# Designing a nanobody against a DUF1127 protein

The target is a DUF1127 domain-containing protein from Paracoccaceae.

Target sequence: MAYISSHRTNGNVADLLAKVVATVKDALHRRTVYTRTLRELQSLNDRELNDLGMSRASLRHIAHEAAYGL

Starting nanobody, numbered sequentially along the chain: QVQLQESGGGLVQAGGSLRLSCAASGNLDGMLNMGWYRQAPGKEREFVASIQRSGSTKYADSVKGRFTISRDNAKNTVYLQMNSLKPEDTAVYYCAVNKYDLGGPSGLYRYWGQGTQVTVSS

The two are predicted to dock like this:
């Protein structure tokens, strides 16, 4: 018997694809937060960083936590 | 929109202790760290202490060994334990949150509380 699509198999595939797309979009968003945060912090001079309560050595860690929660 | 509420200030004798609290609420997405600043009359506001989301801390040289910053992750609350207080510590203490917002021309924003007075008598 040939493949039967009357059970709305396309609907189940569309739901799965939507979930995959959402996961990928979240990952790209988090990477964007990381890269933009890090770039902005790295552009600050030492006085500006000190005023924010940050050290230059910690900036990658700070940006990573902002993007990924850890 | 981030709202910060400080508490715990007051009058204390030199050598005494106080514990400040700051509760943060609102949209904390993109938070980079939280910290304490202070401003004495006639002086510029100065950095006191900060804490990263990981728990890593930074202190101004003038308070190292006497002040301890900590946070309660579940409550989005930061604390400043101030020991061995000196008259020079007299100031309005401000809580701050630094966060990054993707939507602005500069993504870095700082939010301030209203401040709490600490007075250390000699």
């Amino acid at each position: 018997m040939a493949y039967i699509s009357s059970h709305r198999t396309n609907g189940n595939v569309a739901d799965l694809l939507a979930k995959v797309v959402a996961t990928v979009k979240d990952a790209l968003h988090r990477r964007t937060v990381y890269t933009r945060t890090l770039r902005e912090l790295q552009s600050l001079n030492d006085r500006e960083l000190n005023d924010l309560g940050m050290s230059r050595a910690s900036l990658r860690h700070i940006a990573h936590e902002a993007a990924y929660g850890l | 929109q981030v709202q910060l509420q400080e508490s715990g200030g007051g009058l204390v004798q030199a050598g005494g202790s106080l514990r400040l609290s700051c509760a943060a609420s609102g949209n904390l997405d993109g938070m980079l760290n939280m910290g304490w600043y202070r401003q004495a009359p006639g002086k510029e506001r100065e950095f006191v202490a900060s804490i990263q989301r990981s728990g890593s801390t930074k202190y101004a040289d003038s308070v190292k060994g006497r002040f301890t910053i900590s946070r309660d992750n579940a409550k989005n609350t930061v604390y400043l334990q101030m020991n061995s207080l000196k008259p020079e510590d007299t100031a309005v203490y401000y809580c701050a949150v630094n966060k990054y917002d993707l939507g602005g021309p500069s993504g870095l924003y700082r939010y301030w509380g209203q401040g709490t007075q600490v007075t250390v008598s000699s």

All structures and effects described here come from computation, and none has been measured in an experiment.

## 1. L32G

The binder's Leu32, in CDR1, rests against the target's Met54 and Ile62. What happens when glycine takes its place?

Result: The mutant ranks far lower than the starting design and yields no reliable model of the complex. Glycine has no side chain to cover these hydrophobic residues, and its flexibility may also loosen the loop.

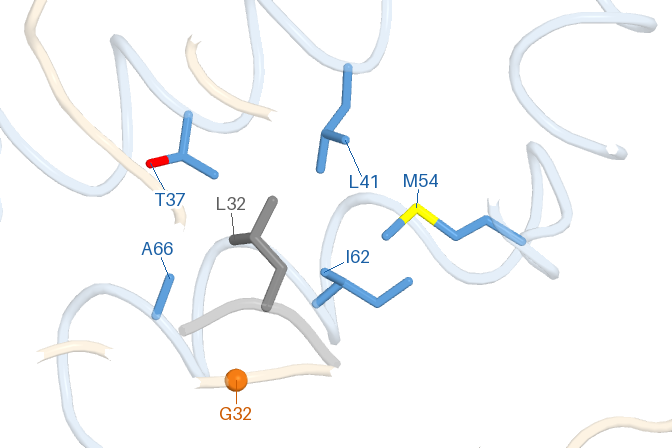
L32G near target Thr37, Leu41, Met54, Ile62 and Ala66, with the old side chain gray, the new one orange and target residues blue. The close-ups each come from a single predicted structure, whose polar contacts are dashed; the text follows the consensus of the predictions, so the two can differ.

## 2. L102Q

In CDR3, Leu102 lies against the target's Val33 and Arg36. How does polar glutamine compare?

Result: The substitution is predicted to be harmless but no improvement, so the starting design remains the incumbent. Gln102 only grazes target His29, Val33 and Arg36, suggesting that the leucine's contacts contribute little.

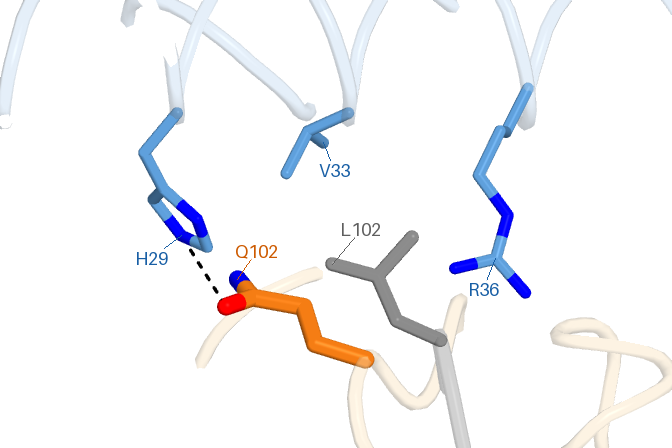
L102Q beside target His29, Val33 and Arg36.

## 3. Q52A, R53Y, S54E and Y100L

In CDR2, Gln52 hydrogen-bonds to the target's Gly53 backbone and touches its Ile62, while Arg53 and the Ser54 backbone engage target Glu65. CDR3's Tyr100 covers target Arg36, Thr37 and Glu40. What follows from replacing all four?

Result: The mutant comes out far behind in the prediction, with no dependable placement. Alanine cannot make glutamine's side-chain bonds, and the new glutamate could repel target Glu65, but no single cause is isolated.

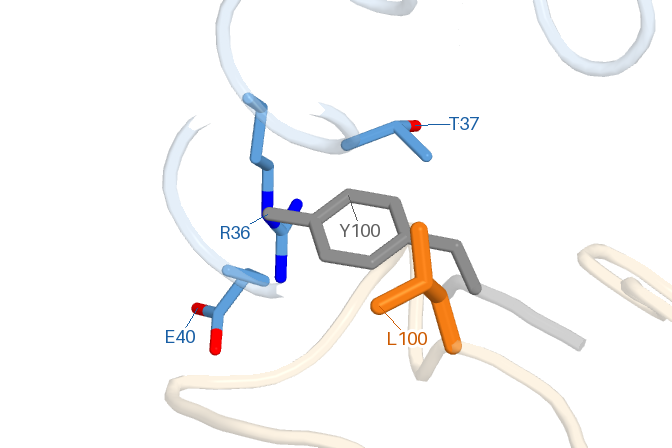
Y100L with target Arg36, Thr37 and Glu40.

## 4. S50L

Ser50 of CDR2 sits against the target's Gly53 and hydrogen-bonds to its backbone. What does leucine do here?

Result: It is expected to hurt badly, and the binding geometry becomes uncertain. Leucine lacks the hydroxyl and is probably too bulky for such a close approach to the target's main chain.

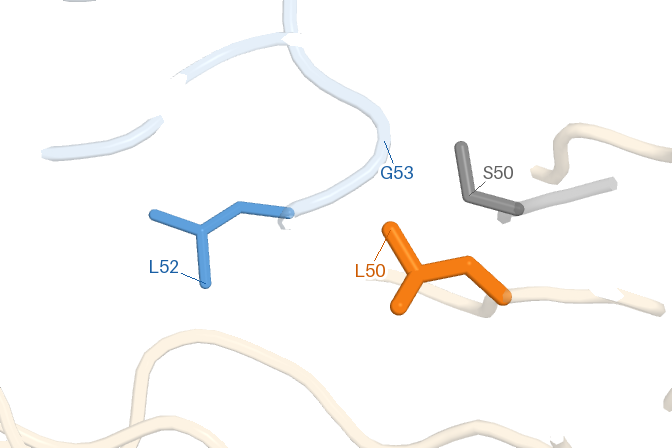
S50L next to target Leu52 and Gly53.

## 5. G30N

Gly30, in CDR1, makes only a glancing contact with the target's Ala66. What is the effect of an asparagine side chain?

Result: The mutant ranks higher and becomes the incumbent. Asn30 reaches target Val33, plausibly adding contact surface where glycine offers almost none.

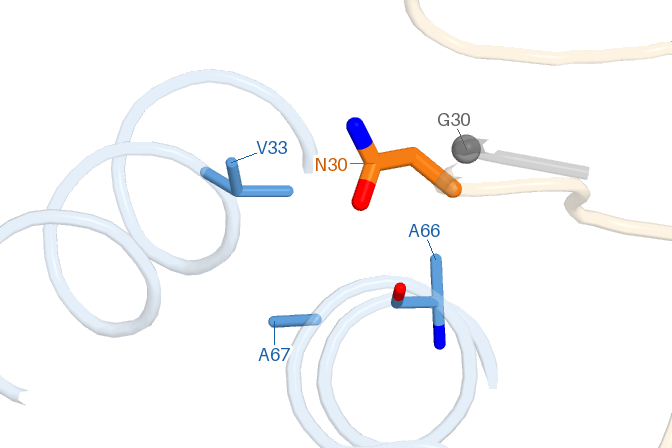
G30N among target Val33, Ala66 and Ala67.

## 6. L108Y

CDR3's Leu108 nestles against the target's Glu40 and Leu41, and its backbone hydrogen-bonds to that glutamate. How does tyrosine fare?

Result: The substitution is predicted to be very harmful. Tyr108 contacts target Leu52 instead, and the backbone bond disappears. The long ring apparently cannot occupy leucine's place against the helix.

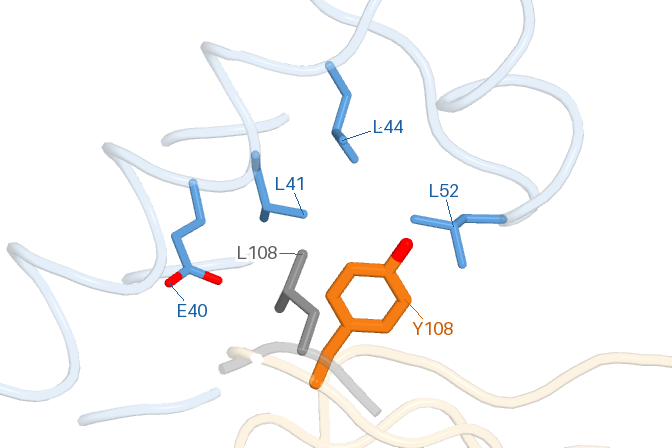
L108Y with target Glu40, Leu41, Leu44 and Leu52.

## 7. Q52F, N98F, Y100Q and L108V

Binder Gln52 meets the target's Gly53 and Ile62, and CDR3's Asn98 now just brushes target Leu52. Binder Tyr100 and Leu108 line the helix around target Glu40. Where does this combination rank?

Result: Far below the incumbent. Phe52 touches target Met54 and Ile62, Phe98 and Val108 meet target Leu52, and Gln100 hydrogen-bonds to target Glu40. However, binder Ser50 loses its close fit against target Gly53, and binder Arg110 gives up its salt bridge and hydrogen bond to target Asp51. The new contacts seem a poor trade for these.

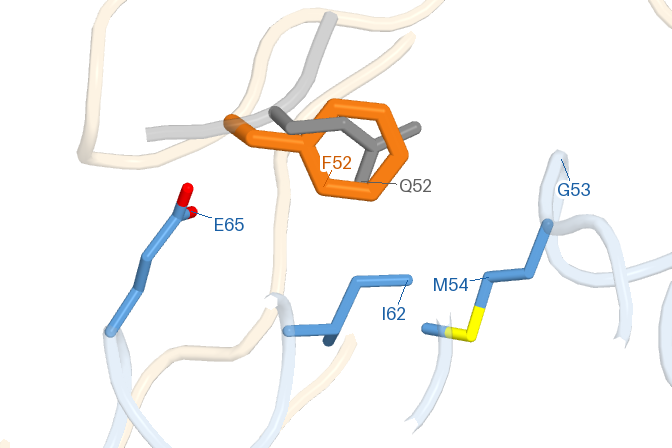
Q52F with target Gly53, Met54, Ile62 and Glu65.

## 8. L32S, S54T, N98L and Y100H

Binder Leu32 covers the target's Met54 and Ile62, and binder Ser54 hydrogen-bonds to target Glu65. In CDR3, Asn98 skims target Leu52, while Tyr100 spans target Arg36, Thr37 and Glu40. What do these substitutions do together?

Result: They are expected to hurt severely, and no trustworthy complex emerges. Small, polar Ser32 is a suspect, given the glycine result, though the other changes may contribute.

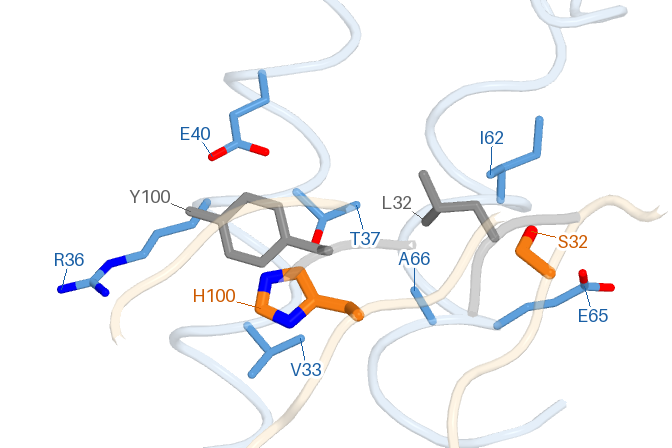
Y100H and L32S with target Val33, Arg36, Thr37, Glu40, Ile62, Glu65 and Ala66.

## 9. N33Q, S50N, Y100T and R110Y

Asn33 of CDR1 and Ser50 of CDR2 hydrogen-bond to the target's backbone at Leu52 and Gly53, respectively. In CDR3, Arg110 forms a salt bridge with target Asp51, and Tyr100 lies along the helix at target Thr37. How does this set of polar replacements perform?

Result: The mutant ranks much worse, and its position on the target is unresolved. Backbone hydrogen bonds demand precise reach, which longer side chains may upset, and tyrosine lacks arginine's charge. These possible causes cannot be separated.

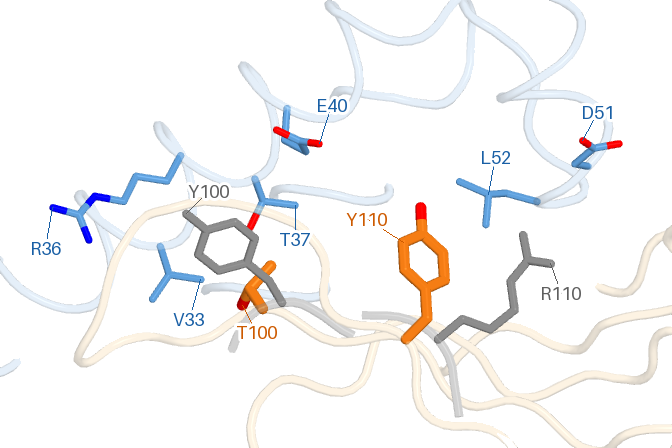
Y100T and R110Y with target Val33, Arg36, Thr37, Glu40, Asp51 and Leu52.

## 10. R53L

Binder Arg53 leans on the target's Glu65 and hydrogen-bonds to its backbone. What changes with uncharged leucine?

Result: The ranking is about level, and the incumbent stays. Leu53 still lies against target Glu65, while binder Asn30 gains a hydrogen bond to the target's Ala66 backbone. A positive charge appears dispensable here, despite the acidic neighbor.

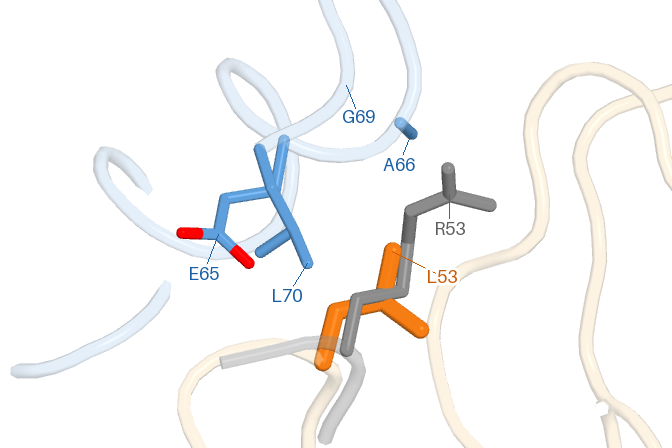
R53L near target Glu65, Ala66, Gly69 and Leu70.

## 11. N30I, M31R, Y100R and R110I

In CDR1, Asn30 touches the target's Val33 and Met31 grazes its Ala66. In CDR3, Tyr100 contacts target Arg36, Thr37 and Glu40, and Arg110 pairs with target Asp51. What comes of this redistribution of charge?

Result: The prediction puts the mutant far behind, without a credible binding arrangement. Isoleucine cannot form the salt bridge, and Arg100 might be repelled by target Arg36, although neither effect is tested alone.

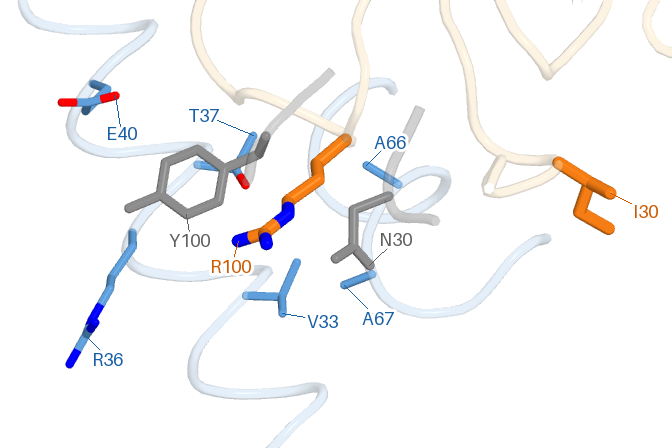
Y100R and N30I, laid onto the earlier design's pose, with target Val33, Arg36, Thr37, Glu40, Ala66 and Ala67.

## 12. N30V, R53N, Y100N and L108H

Binder Asn30 meets the target's Val33, and binder Arg53 meets its Glu65. CDR3's Tyr100 and Leu108 together cover target Arg36, Thr37, Glu40 and Leu41. How do the replacements compare?

Result: They are predicted to be strongly harmful, leaving the complex poorly defined. One possibility is that polar Asn100 and His108 cover the target helix less well than the more hydrophobic originals.

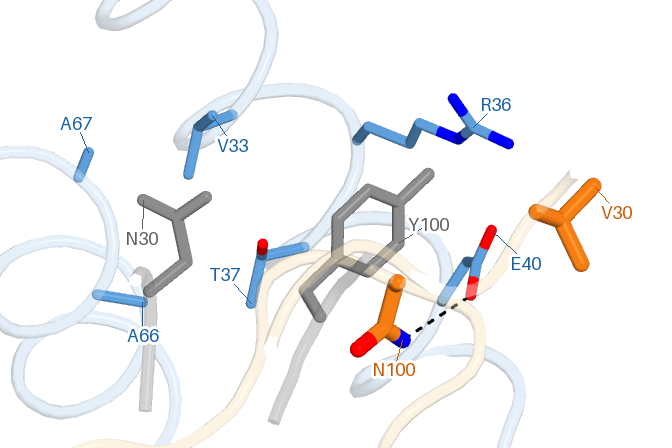
Y100N and N30V with target Val33, Arg36, Thr37, Glu40, Ala66 and Ala67.

## 13. R53L, N98V, Y100F and L108I

Binder Arg53 engages the target's Glu65, and binder Asn98 hardly reaches target Leu52. Binder Tyr100 and Leu108 sit on the helix from target Arg36 to Leu41. What happens when all four positions carry nonpolar side chains?

Result: The mutant comes out ahead in the prediction and is the new incumbent, keeping Asn30 as well. Leu53 contacts target Glu65 and Leu70, Val98 meets target Met54, and Phe100 rests on target Val33 and Arg36. Ile108 keeps leucine's contacts and adds target Thr37, while binder Leu32 now also touches target Thr37 and Leu41.

Better hydrophobic packing probably outweighs losses such as the hydrogen bond from binder Lys58 to target Asn50. R53L alone is neutral, which points toward the CDR3 substitutions without singling one out.

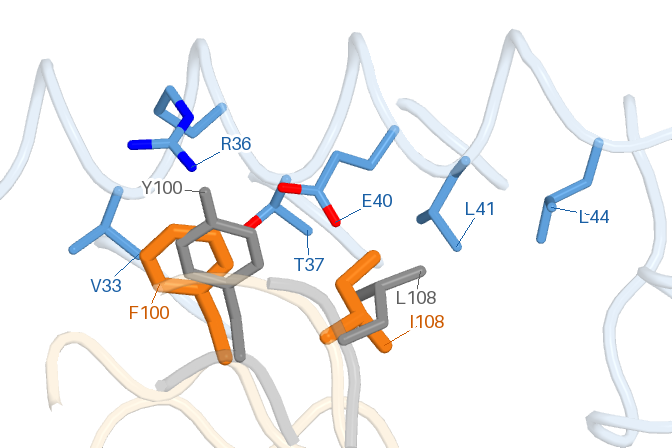
L108I and Y100F with target Val33, Arg36, Thr37, Glu40, Leu41 and Leu44.

## 14. N30G, M31F, K58I and I108L

Binder Asn30 touches the target's Val33 and bonds to its Ala66 backbone, which binder Met31 skims. CDR2's Lys58 lies on target Gly53 and Met54, and CDR3's Ile108 on target Thr37, Glu40 and Leu41. What is the net effect of two reversions and two new residues?

Result: The mutant ranks lower. Gly30 loses asparagine's interactions, Phe31 makes only faint contact, Ile58 retains just target Met54, and Leu108 loses target Thr37 and the backbone bond. Despite some gains elsewhere, thinner contact at these positions may explain the decline.

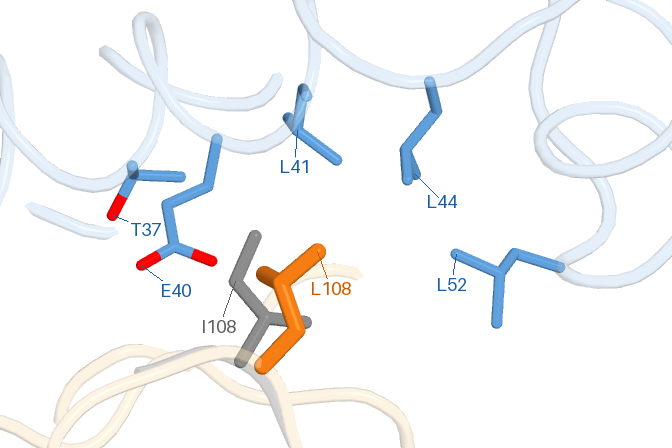
I108L with target Thr37, Glu40, Leu41, Leu44 and Leu52.

## 15. L32Y

Binder Leu32 is now surrounded by the target's Thr37, Leu41, Met54, Ile62 and Ala66. How does tyrosine suit this pocket?

Result: It is expected to hurt greatly, and the mutant cannot be placed with confidence. The ring may crowd the pocket while burying a hydroxyl in largely nonpolar surroundings.

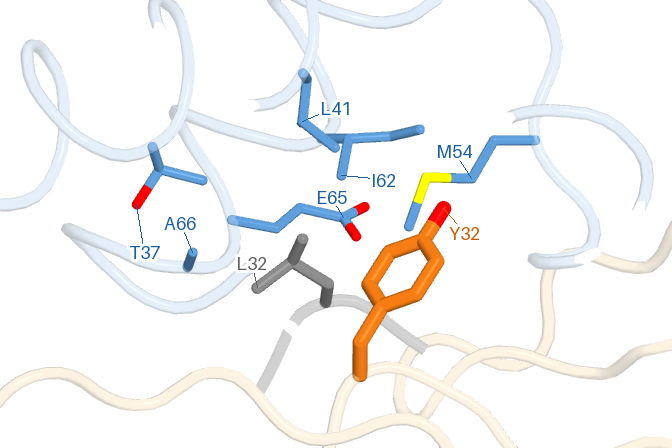
L32Y amid target Thr37, Leu41, Met54, Ile62, Glu65 and Ala66.

## 16. L32F

Phenylalanine is tyrosine without the hydroxyl. How does it compare with binder Leu32 in the same pocket, beside target Met54 and Ile62?

Result: It ranks worse than the incumbent, though less drastically than tyrosine. Phe32 keeps leucine's partners, but binder Phe100 loses target Val33 and binder Ile108 loses target Thr37. Although a few contacts form elsewhere, the larger ring seems to disturb CDR3's fit.

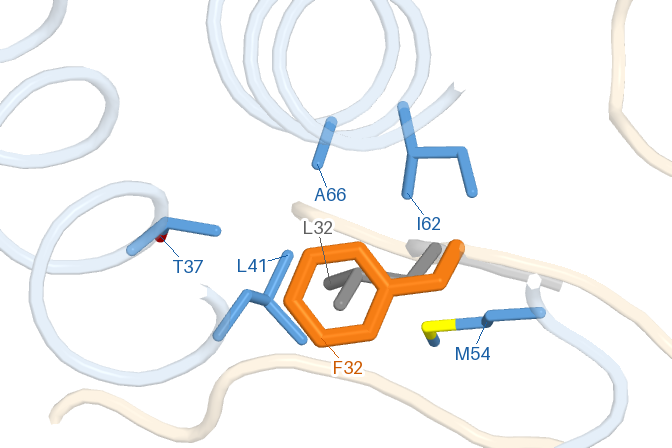
L32F amid target Thr37, Leu41, Met54, Ile62 and Ala66.

## 17. L32M, S106N, I108T and R110L

Binder Leu32 fills that pocket. In CDR3, Ser106 hydrogen-bonds to the target's Arg36, Ile108 covers target Thr37, Glu40 and Leu41, and Arg110 pairs with target Asp51. How does this mutant rank?

Result: Much lower. Met32 misses target Leu41 and Ala66, and Asn106 loses the bond to target Arg36. Thr108 trades packing for another hydrogen bond to target Glu40, while Leu110 touches only target Leu52. Reduced hydrophobic contact and the missing salt bridge are both plausible causes.

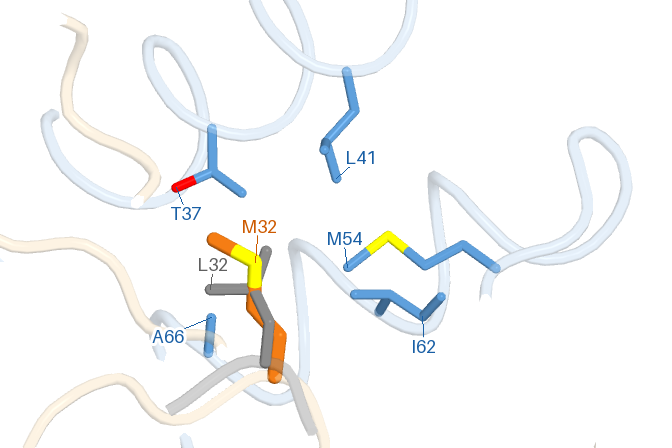
L32M with target Thr37, Leu41, Met54, Ile62 and Ala66.

## 18. L32E, L53Y, S106Y and G107L

Binder Leu32 occupies the pocket, and binder Leu53 touches the target's Glu65 and Leu70. In CDR3, Ser106 bonds to target Arg36, and Gly107 passes lightly by target Arg36 and Glu40. What do a charge and three larger side chains bring?

Result: The mutant falls far behind in the prediction, with no convincing docked structure. Burying glutamate in a hydrophobic pocket is likely costly, and the added bulk may also interfere.

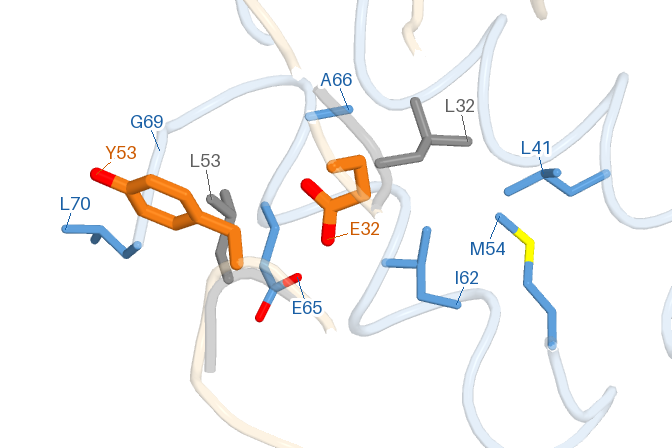
L32E and L53Y with target Leu41, Met54, Ile62, Glu65, Ala66, Gly69 and Leu70.

## The final design and what the target wants

The best design is mutant 13, carrying G30N, R53L, N98V, Y100F and L108I. It ranks far above the start, and its interface is predicted with confidence.

Final sequence: QVQLQESGGGLVQAGGSLRLSCAASGNLDNMLNMGWYRQAPGKEREFVASIQLSGSTKYADSVKGRFTISRDNAKNTVYLQMNSLKPEDTAVYYCAVVKFDLGGPSGIYRYWGQGTQVTVSS

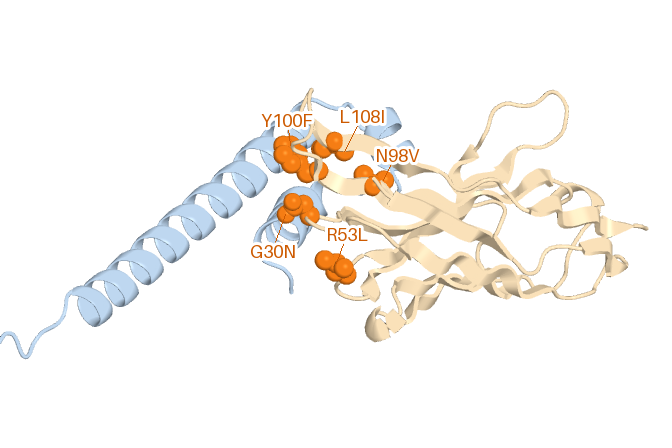
The final complex, with the target pale blue, the binder pale orange and side chains that differ from the start as orange spheres.

The predictions favor a closely fitted hydrophobic center. Binder position 32 does best with leucine, in the pocket formed by target Thr37, Leu41, Met54, Ile62 and Ala66. Around it, binder Val98, Phe100 and Ile108 are favored as a group, covering target Met54 and the helix from Val33 to Leu41. Asparagine at binder position 30 improves on glycine, reaching target Val33.

Beside this center, the target's Asp51, Leu52 and Gly53 offer backbone hydrogen bonds, taken up by binder Asn33, framework Tyr37, Ser50 and Arg110. The predictions favor keeping the small serine at 50. They also support keeping Arg110's salt bridge to target Asp51, although that arginine is never replaced alone. Binder positions 53 and 102 look more tolerant, accepting leucine and glutamine respectively.

The changes to avoid, on these predictions, are emptying the pocket at binder position 32 or forcing a ring into it, putting a bulky residue at 50, and placing tyrosine at 108. Polar replacements at 32, 100 and 108 also warrant caution, though the evidence comes only from combined substitutions.